The binding site on this Ecp2 effector protein domain-containing protein from Monosporascus poses a mixed chemical problem. Its strands carry aromatic and other nonpolar side chains, while the adjoining loops offer polar and charged groups. An antibody Fv must cover the former without leaving the latter stripped of water and unpaired. All structures and changes in binding described here are predictions of a computational model, not experimental observations.

Target sequence: MQFSTLLATVMAVAAGANAVAVGTRQEALATLQAYNFSTCDVDAVLTVDITDFDCHDFEQSYGNAQAALANPEANCMLTLYSERGCNGEIYWAKPGTCPANIDGIARWSYALTCAE

Starting Fv: VH: EVQLVESGGGLVQPGGSLKLSCAASGFTSDYPNLNWVRQAPGKGLEWVARIISDGDDTDTYYADSVKDRFTISRDDSKNTAYLQMNNLKTEDTAVYYCARGEEERRHSFDYWGQGTLVTVSS VL: QTVVTQEPSLTVSPGGTVTLTCGSSTGAVGPDYVINWVQQKPGQAPRGLIGSNFNRISGTPARFSGSLLGGKAALTLSGVQPEDEAEYYCLLERFYLPVFGGGTKLTVL

This is the structural model for those sequences.
Amino acid sequence: MQFSTLLATVMAVAAGANAVAVGTRQEALATLQAYNFSTCDVDAVLTVDITDFDCHDFEQSYGNAQAALANPEANCMLTLYSERGCNGEIYWAKPGTCPANIDGIARWSYALTCAE
Amino acid sequence: EVQLVESGGGLVQPGGSLKLSCAASGFTSDYPNLNWVRQAPGKGLEWVARIISDGDDTDTYYADSVKDRFTISRDDSKNTAYLQMNNLKTEDTAVYYCARGEEERRHSFDYWGQGTLVTVSS
Amino acid sequence: QTVVTQEPSLTVSPGGTVTLTCGSSTGAVGPDYVINWVQQKPGQAPRGLIGSNFNRISGTPARFSGSLLGGKAALTLSGVQPEDEAEYYCLLERFYLPVFGGGTKLTVL
């Protein structure tokens, strides 16, 4: 299993009036793993990096998902939704743990939310 | 038929303790969420505490006003939740309700009991 | 410390339409919020009306509907009846910590 925790931050700061960052890599905020079943004791079938706080649709439904934060001390929550577009039934999945007994509802979208 | 019945209210002096019970019937199996909500005389509703099951884990949450004084728990064999209230203050005087969602919904306040009165006074 | 704000009182004629709102001090109410609406008539225990999110609870009349409106939760009553005179509480929840609003007293004249 390859863990995609690539936090490669290469910032070439251009002095002066230019706003263009050179050599910028997109940082992962968290890594999401999704499972066909309601547990995490079978290998994940999807692994993706979360790089923003927007709503994201899965390409299929999943029974469960968990997130590992790039900064484990950040006050963040993974929200799983029963419909695409971050609609339907909500489940707040605490990062760093496997949700052990999700409500049996298939999940179609997710978003990461962090405290201000 | 779904029912929630609170009990254990009464008169107690400041600094005293009470243990409230919420007996549930008519639900199929689990206590996926249960909340205690209180209402002081002439005032609005205030959420107090909640217990939520997450498989083998059980999480509890408390309002700041009761944190470290109140403890929510449950006994699955009796379909009963409890609120242990310690170091009671006069501002804890209220009708205490239990409330929960329909079936396995974690975040709904669909069903309410009739309440039990707690009076904290000298 | 989150404060949830509702109109203290509203008045509507029988058959009229009224919308109650519910805002959060922490920002706009969005899809990562859970919203509940609870009715309480004088001298009675509260009763759930709309469960998380926008689901009419069994026994809730169809004239009640929940929505998001301009960054707030909203409860709309269409075709108000005299028995709808009550206090209405919203409950906003993020991250397992629900907070009640102060309640709206609805008067039906």

Numbering is sequential along each chain and follows no antibody scheme. Binder residues are marked heavy or light. Each variant is made from and compared with the best design so far, called the reference.

At the start, heavy His107 and light Val34, Glu93 and Tyr96 surround target Trp92, with light Tyr96 also hydrogen bonding to its backbone. Light Val34 additionally touches target Ile90, light Phe95 and Tyr96 share target Met77, and light Phe95 reaches target Thr113. Heavy Arg106 lies against target Tyr91 and hydrogen bonds to the backbone of target Asn101.

## Variant 1

Light V34W/E93Y ranks lower than the starting design. Light Val34 in CDR-L1 and Glu93 in CDR-L3 both rest against target Trp92 in the reference, but the variant cannot be placed reliably on the target. Two large aromatic rings may crowd this region, although their individual effects are not separated.

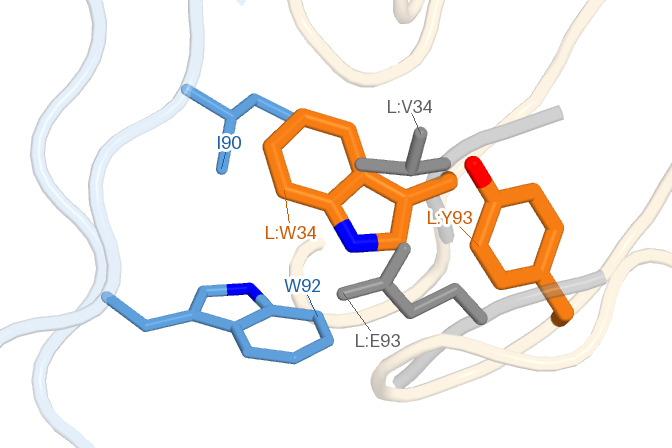
Light V34W/E93Y beside target Ile90 and Trp92, with old side chains in gray, new ones in orange and target residues in blue. Here and below, any dashes link polar atoms that lie close in one sampled model; the discussion ignores those that don't recur across predictions.

## Variant 2

Heavy R105N with light V34L ranks about level with the reference, which is retained. Heavy Arg105 in CDR-H3 only grazes target Glu89, and asparagine finds no lasting partner. Light Leu34 preserves the contacts with target Ile90 and Trp92, while light Asn53 gains a hydrogen bond to the target Gly88 backbone. A slightly larger aliphatic residue thus appears tolerable at light position 34.

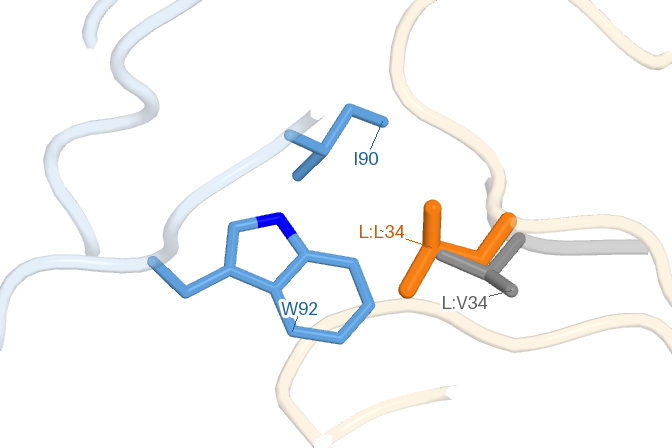
Light V34L next to target Ile90 and Trp92.

## Variant 3

Light E93I/F95Q underperforms in silico. These CDR-L3 positions originally cover target Trp92, Met77 and Thr113, and no dependable binding arrangement emerges after mutation. Polar glutamine plausibly suits the target methionine less well than phenylalanine does, but the branched isoleucine could also contribute.

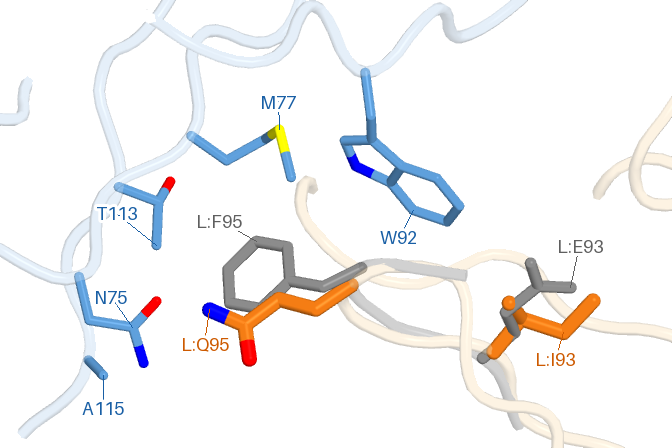
Light E93I/F95Q laid onto the reference pose, with target Asn75, Met77, Trp92, Thr113 and Ala115.

## Variant 4

Light D32S is computed to be unfavorable. The CDR-L1 aspartate makes only glancing contact with target Tyr81, Ile90, Trp92 and Thr113, yet the shorter, neutral serine leaves the position of the Fv uncertain. Such marginal contacts do not explain the result.

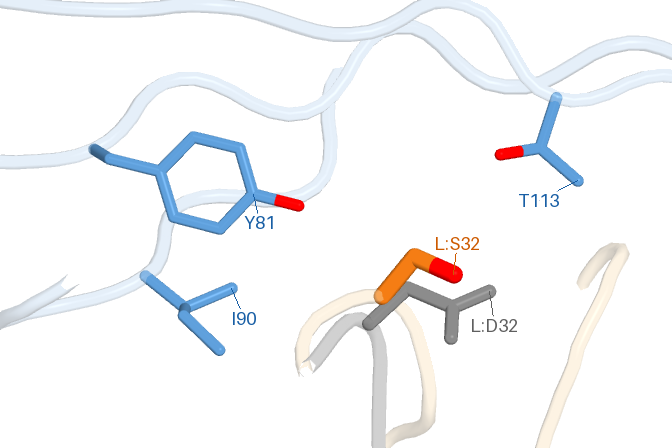
Light D32S near target Tyr81, Ile90 and Thr113.

## Variant 5

Heavy D56S ranks higher and becomes the reference. Neither aspartate nor serine at this CDR-H2 position holds a contact with the target, but the Fv shifts. Heavy Asp59 gains a hydrogen bond to target Asn101, and the backbone of light Asp32 gains one to target Tyr81. Meanwhile, light Phe95 leaves target Thr113 and light Tyr96 leaves target Met77. The benefit seems indirect, perhaps arising from reduced charge repulsion within an aspartate-rich loop.

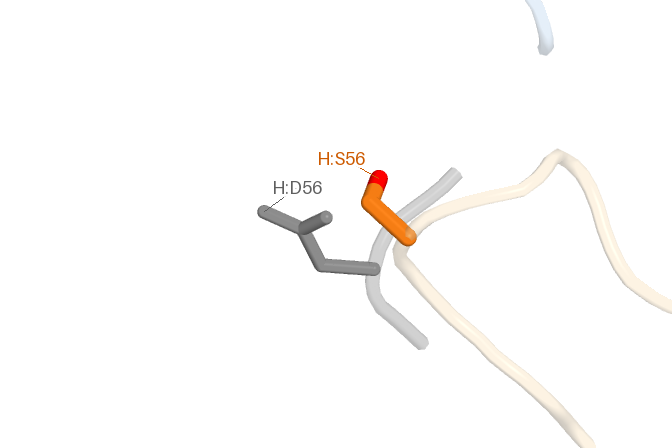
Heavy D56S with the old binder laid onto the new pose and no target residue close enough to draw.

## Variant 6

Combining heavy D59H with light D32S is computed to be strongly unfavorable. In the reference, heavy Asp59 hydrogen bonds to target Asn101. Light Asp32 now touches target Thr79, hydrogen bonds to target Thr113, and engages target Tyr81 and Trp92 through its own backbone. The variant has no well-defined placement, possibly because this polar network is disturbed, and the penalty cannot be divided between the mutations.

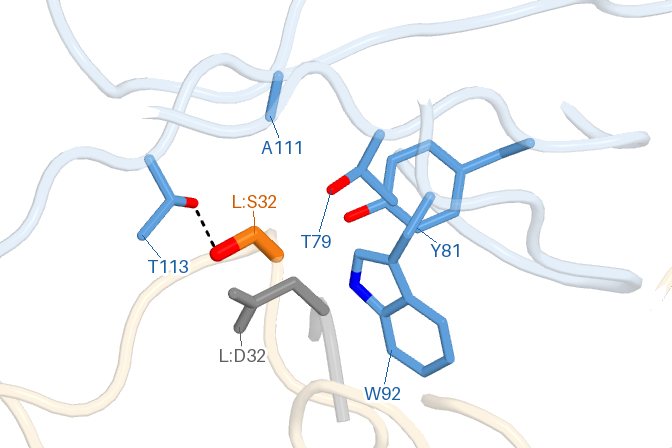
Light D32S among target Thr79, Tyr81, Trp92, Ala111 and Thr113.

## Variant 7

Light Y96Q ranks far lower. The CDR-L3 tyrosine both lies against target Trp92 and hydrogen bonds to its backbone, whereas the glutamine variant yields no trustworthy complex. Glutamine can form hydrogen bonds, but it probably lacks the reach and broad, rigid surface needed to fill both roles.

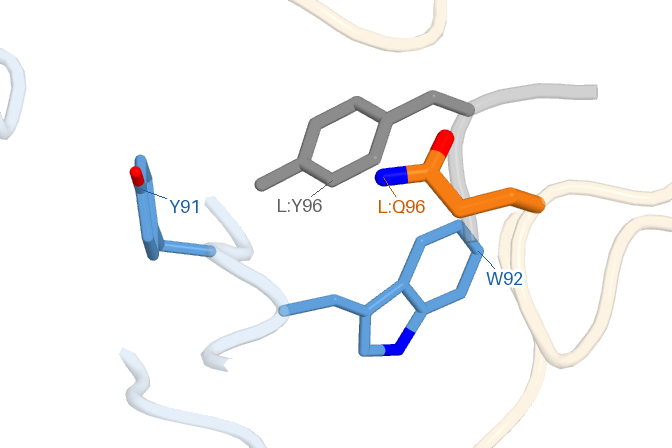
Light Y96Q beside target Tyr91 and Trp92.

## Variant 8

Light R94W is computed to be roughly neutral and is not carried forward. Arginine at this CDR-L3 position touches target Trp92, while tryptophan meets target Met77 instead. Heavy Arg106 also loses its hydrogen bond to the target Asn101 backbone. The new nonpolar contact may simply offset what is given up.

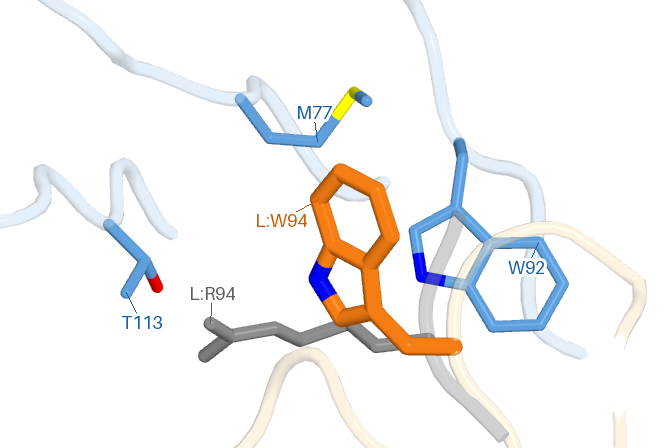
Light R94W with target Met77, Trp92 and Thr113.

## Variant 9

With heavy D57G, the design underperforms in silico. Heavy Asp57 in CDR-H2 sits against target Asn101 and hydrogen bonds to its backbone. Glycine maintains no target contact, and the bond from the light Asp32 backbone to target Tyr81 also disappears. Loss of a polar attachment, perhaps with added loop flexibility, is a likely cause.

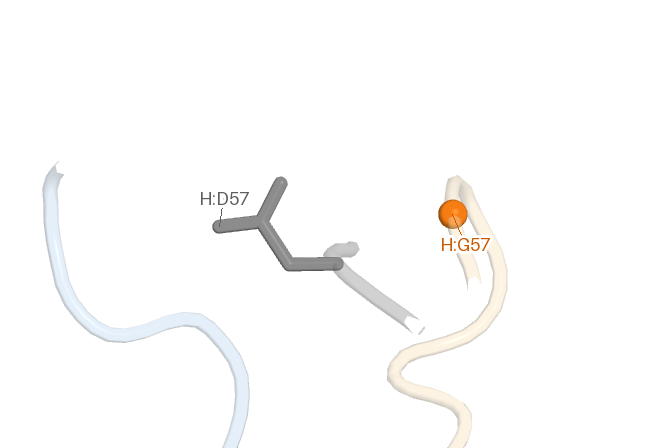
Heavy D57G with the old binder overlaid on the new pose and no target residue within drawing range.

## Variant 10

Heavy D54M with light P31N outperforms the reference in silico, and both mutations are kept. In CDR-H2, heavy Asp54 contacts target Asn101 and Asp103, whereas methionine settles against target Tyr91, a suitable partner for its nonpolar side chain. In CDR-L1, light Asn31 keeps the backbone hydrogen bond that proline makes to target Tyr81 and adds a bond to the target Cys86 backbone.

The Fv shifts, bringing light Phe95 onto target Thr113 and Ala115. Hydrogen bonds from heavy Asp59 and Arg106 to target Asn101 are lost, as is that from light Asp32 to target Tyr81. Those bonds appear replaceable, though neither mutation can be credited alone.

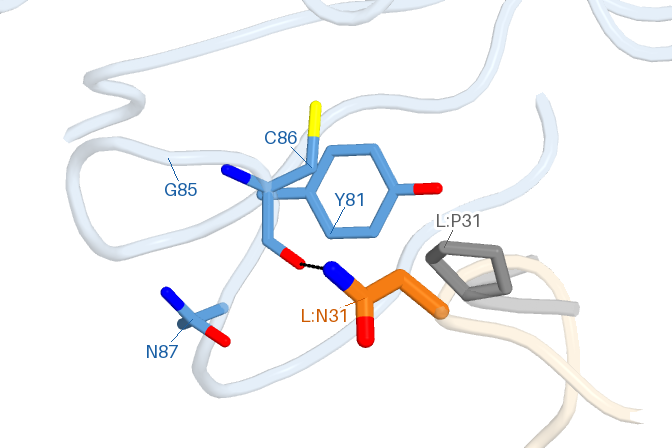
Light P31N near target Tyr81, Gly85, Cys86 and Asn87.

## Variant 11

Light N31G/R94V ranks far below the new reference. Before mutation, light Asn31 hydrogen bonds to the target Cys86 backbone, and light Arg94 bonds to the target Cys114 backbone while touching target Trp92. Afterward, the binding geometry is unresolved. Neither glycine nor valine offers a side-chain hydrogen bond, so either mutation or both could account for the decline.

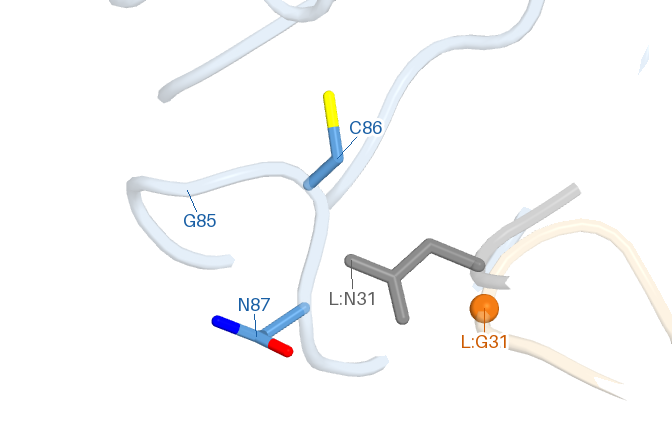
Light N31G beside target Gly85, Cys86 and Asn87.

## Variant 12

Light R94H underperforms by a wide margin in silico. Histidine still touches target Trp92 but loses the hydrogen bond to the target Cys114 backbone, and light Phe95 separates from target Ala115. New bonds from light Asp32 to target Trp92 and Thr113 do not compensate. Arginine's reach seems important in this pose. The earlier tolerance of tryptophan is consistent with this, since that reference lacks the bond to target Cys114.

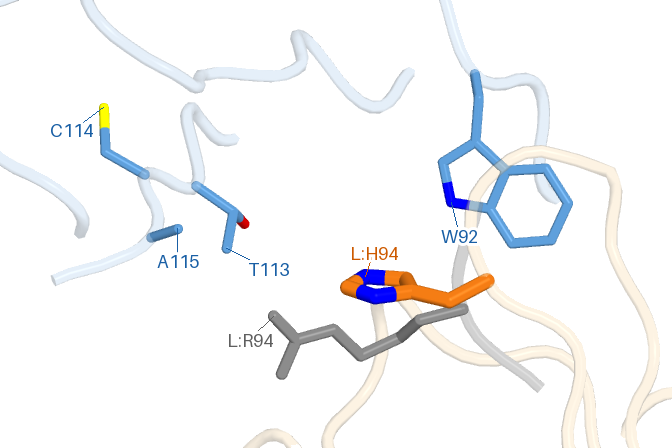
Light R94H with target Trp92, Thr113, Cys114 and Ala115.

## Variant 13

Light F95M is computed to be favorable and enters the reference. Phenylalanine covers target Met77, Trp92, Thr113 and Ala115. Methionine keeps target Met77 and Thr113 and exchanges the others for target Asn75, Cys76 and Cys114, suggesting that a flexible chain follows this surface better than a flat ring.

Neighboring adjustments may also help. Light Asn31 gains a hydrogen bond to the target Gly85 backbone and presses against target Cys86, and light Tyr96 regains target Met77, although light Arg94 leaves target Trp92.

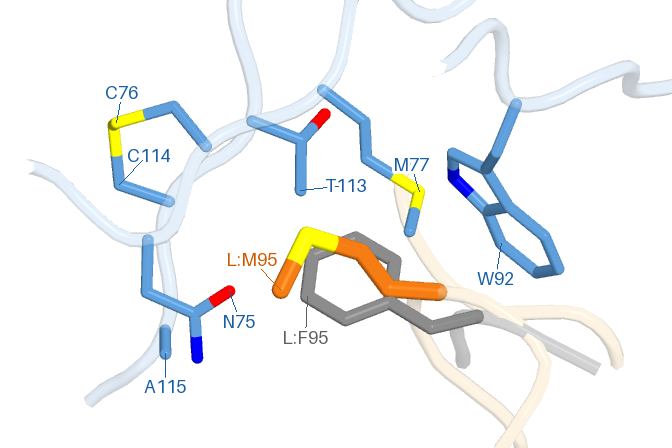
Light F95M among target Asn75, Cys76, Met77, Trp92, Thr113, Cys114 and Ala115.

## Variant 14

Light Y96V ranks lower. Valine preserves contact with target Met77 and Trp92 but cannot reproduce tyrosine's hydrogen bond to the latter's backbone. Heavy Met54 gains contact with the same target residues, and heavy Arg105 with target Glu89. Additional packing apparently does not replace the hydroxyl-bearing ring.

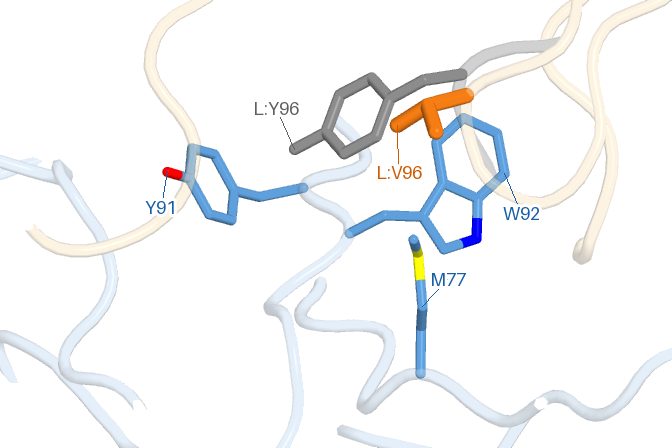
Light Y96V next to target Met77, Tyr91 and Trp92.

## Variant 15

Light M95F/Y96P is computed to be highly unfavorable. The pair reverses the preceding change at light position 95, where methionine spans target Asn75 to Met77, Thr113 and Cys114, and removes the tyrosine bonded to target Trp92. No reliable placement results. Both mutations may contribute, with proline possibly also distorting CDR-L3.

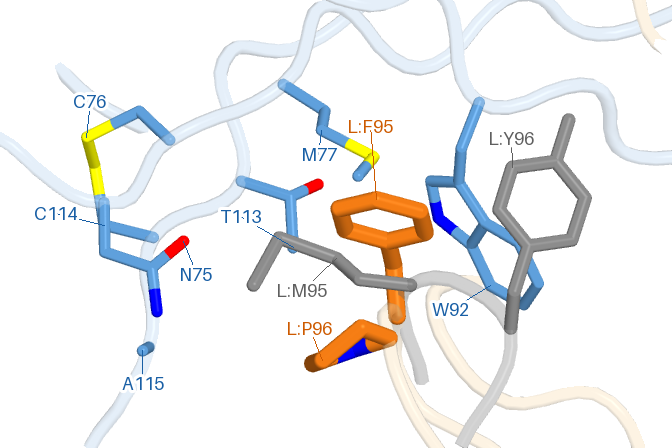
Light M95F/Y96P laid onto the reference pose, with target Asn75, Cys76, Met77, Trp92, Thr113, Cys114 and Ala115.

## Variant 16

Light Y96P alone ranks far lower. Proline touches target Met77 and Trp92 but lacks tyrosine's hydrogen bond. The Fv shifts, with heavy Met54 reaching target Met77 and light Arg94 reaching target Thr113. Valine loses the same bond at a smaller cost, so proline's backbone constraint probably adds a penalty of its own.

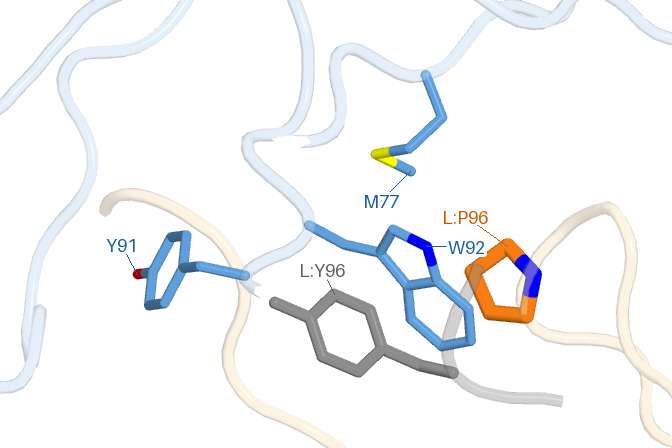
Light Y96P near target Met77, Tyr91 and Trp92.

## Variant 17

Heavy D59V with light V34M greatly underperforms in silico. In the reference, heavy Asp59 forms a salt bridge with target Lys94, and light Val34 fits against target Ile90 and Trp92. The variant's orientation on the target is uncertain. Valine cannot supply the charge for that bridge, and the longer methionine may fit poorly, but these effects are not isolated.

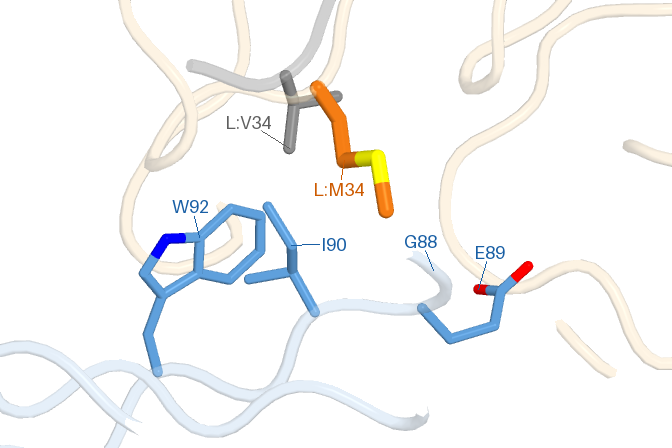
Light V34M beside target Gly88, Glu89, Ile90 and Trp92.

## Resulting design and site preferences

The best design overall is variant 13, which carries heavy D54M/D56S and light P31N/F95M. It ranks far higher than the start, and its interface is predicted with confidence.

Final Fv: VH: EVQLVESGGGLVQPGGSLKLSCAASGFTSDYPNLNWVRQAPGKGLEWVARIISMGSDTDTYYADSVKDRFTISRDDSKNTAYLQMNNLKTEDTAVYYCARGEEERRHSFDYWGQGTLVTVSS VL: QTVVTQEPSLTVSPGGTVTLTCGSSTGAVGNDYVINWVQQKPGQAPRGLIGSNFNRISGTPARFSGSLLGGKAALTLSGVQPEDEAEYYCLLERMYLPVFGGGTKLTVL

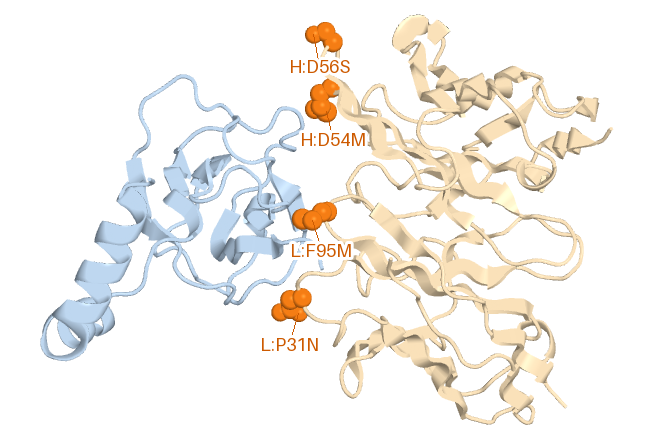
The whole final complex, with the target in pale blue, the binder in pale orange and side chains that differ from the start as orange spheres.

The predictions favor a binder that covers target Met77, Ile90 and Trp92 while hydrogen bonding to the surrounding backbone. At light position 96, tyrosine does both and outranks every replacement tried. Light position 95 favors flexible, nonpolar methionine, and light position 34 suits valine, with leucine apparently tolerated. Light Glu93 and heavy His107 complete the enclosure of target Trp92, the histidine also bonding to the target Ile90 backbone, though neither is tested alone.

Around this center, the modelled interface favors polar side chains of suitable reach: light Asn31 for the backbone of target Gly85 and Cys86, light Arg94 for that of target Cys114, and heavy Asp59 for the charge of target Lys94. Serine is preferred to aspartate at heavy position 56, while support for heavy Met54 comes only jointly with light Asn31. The predictions argue against paired bulky aromatics at light positions 34 and 93, proline at light position 96, shortening light Arg94 once it reaches the target backbone, and removing aspartates indiscriminately, since light D32S and heavy D57G each rank lower.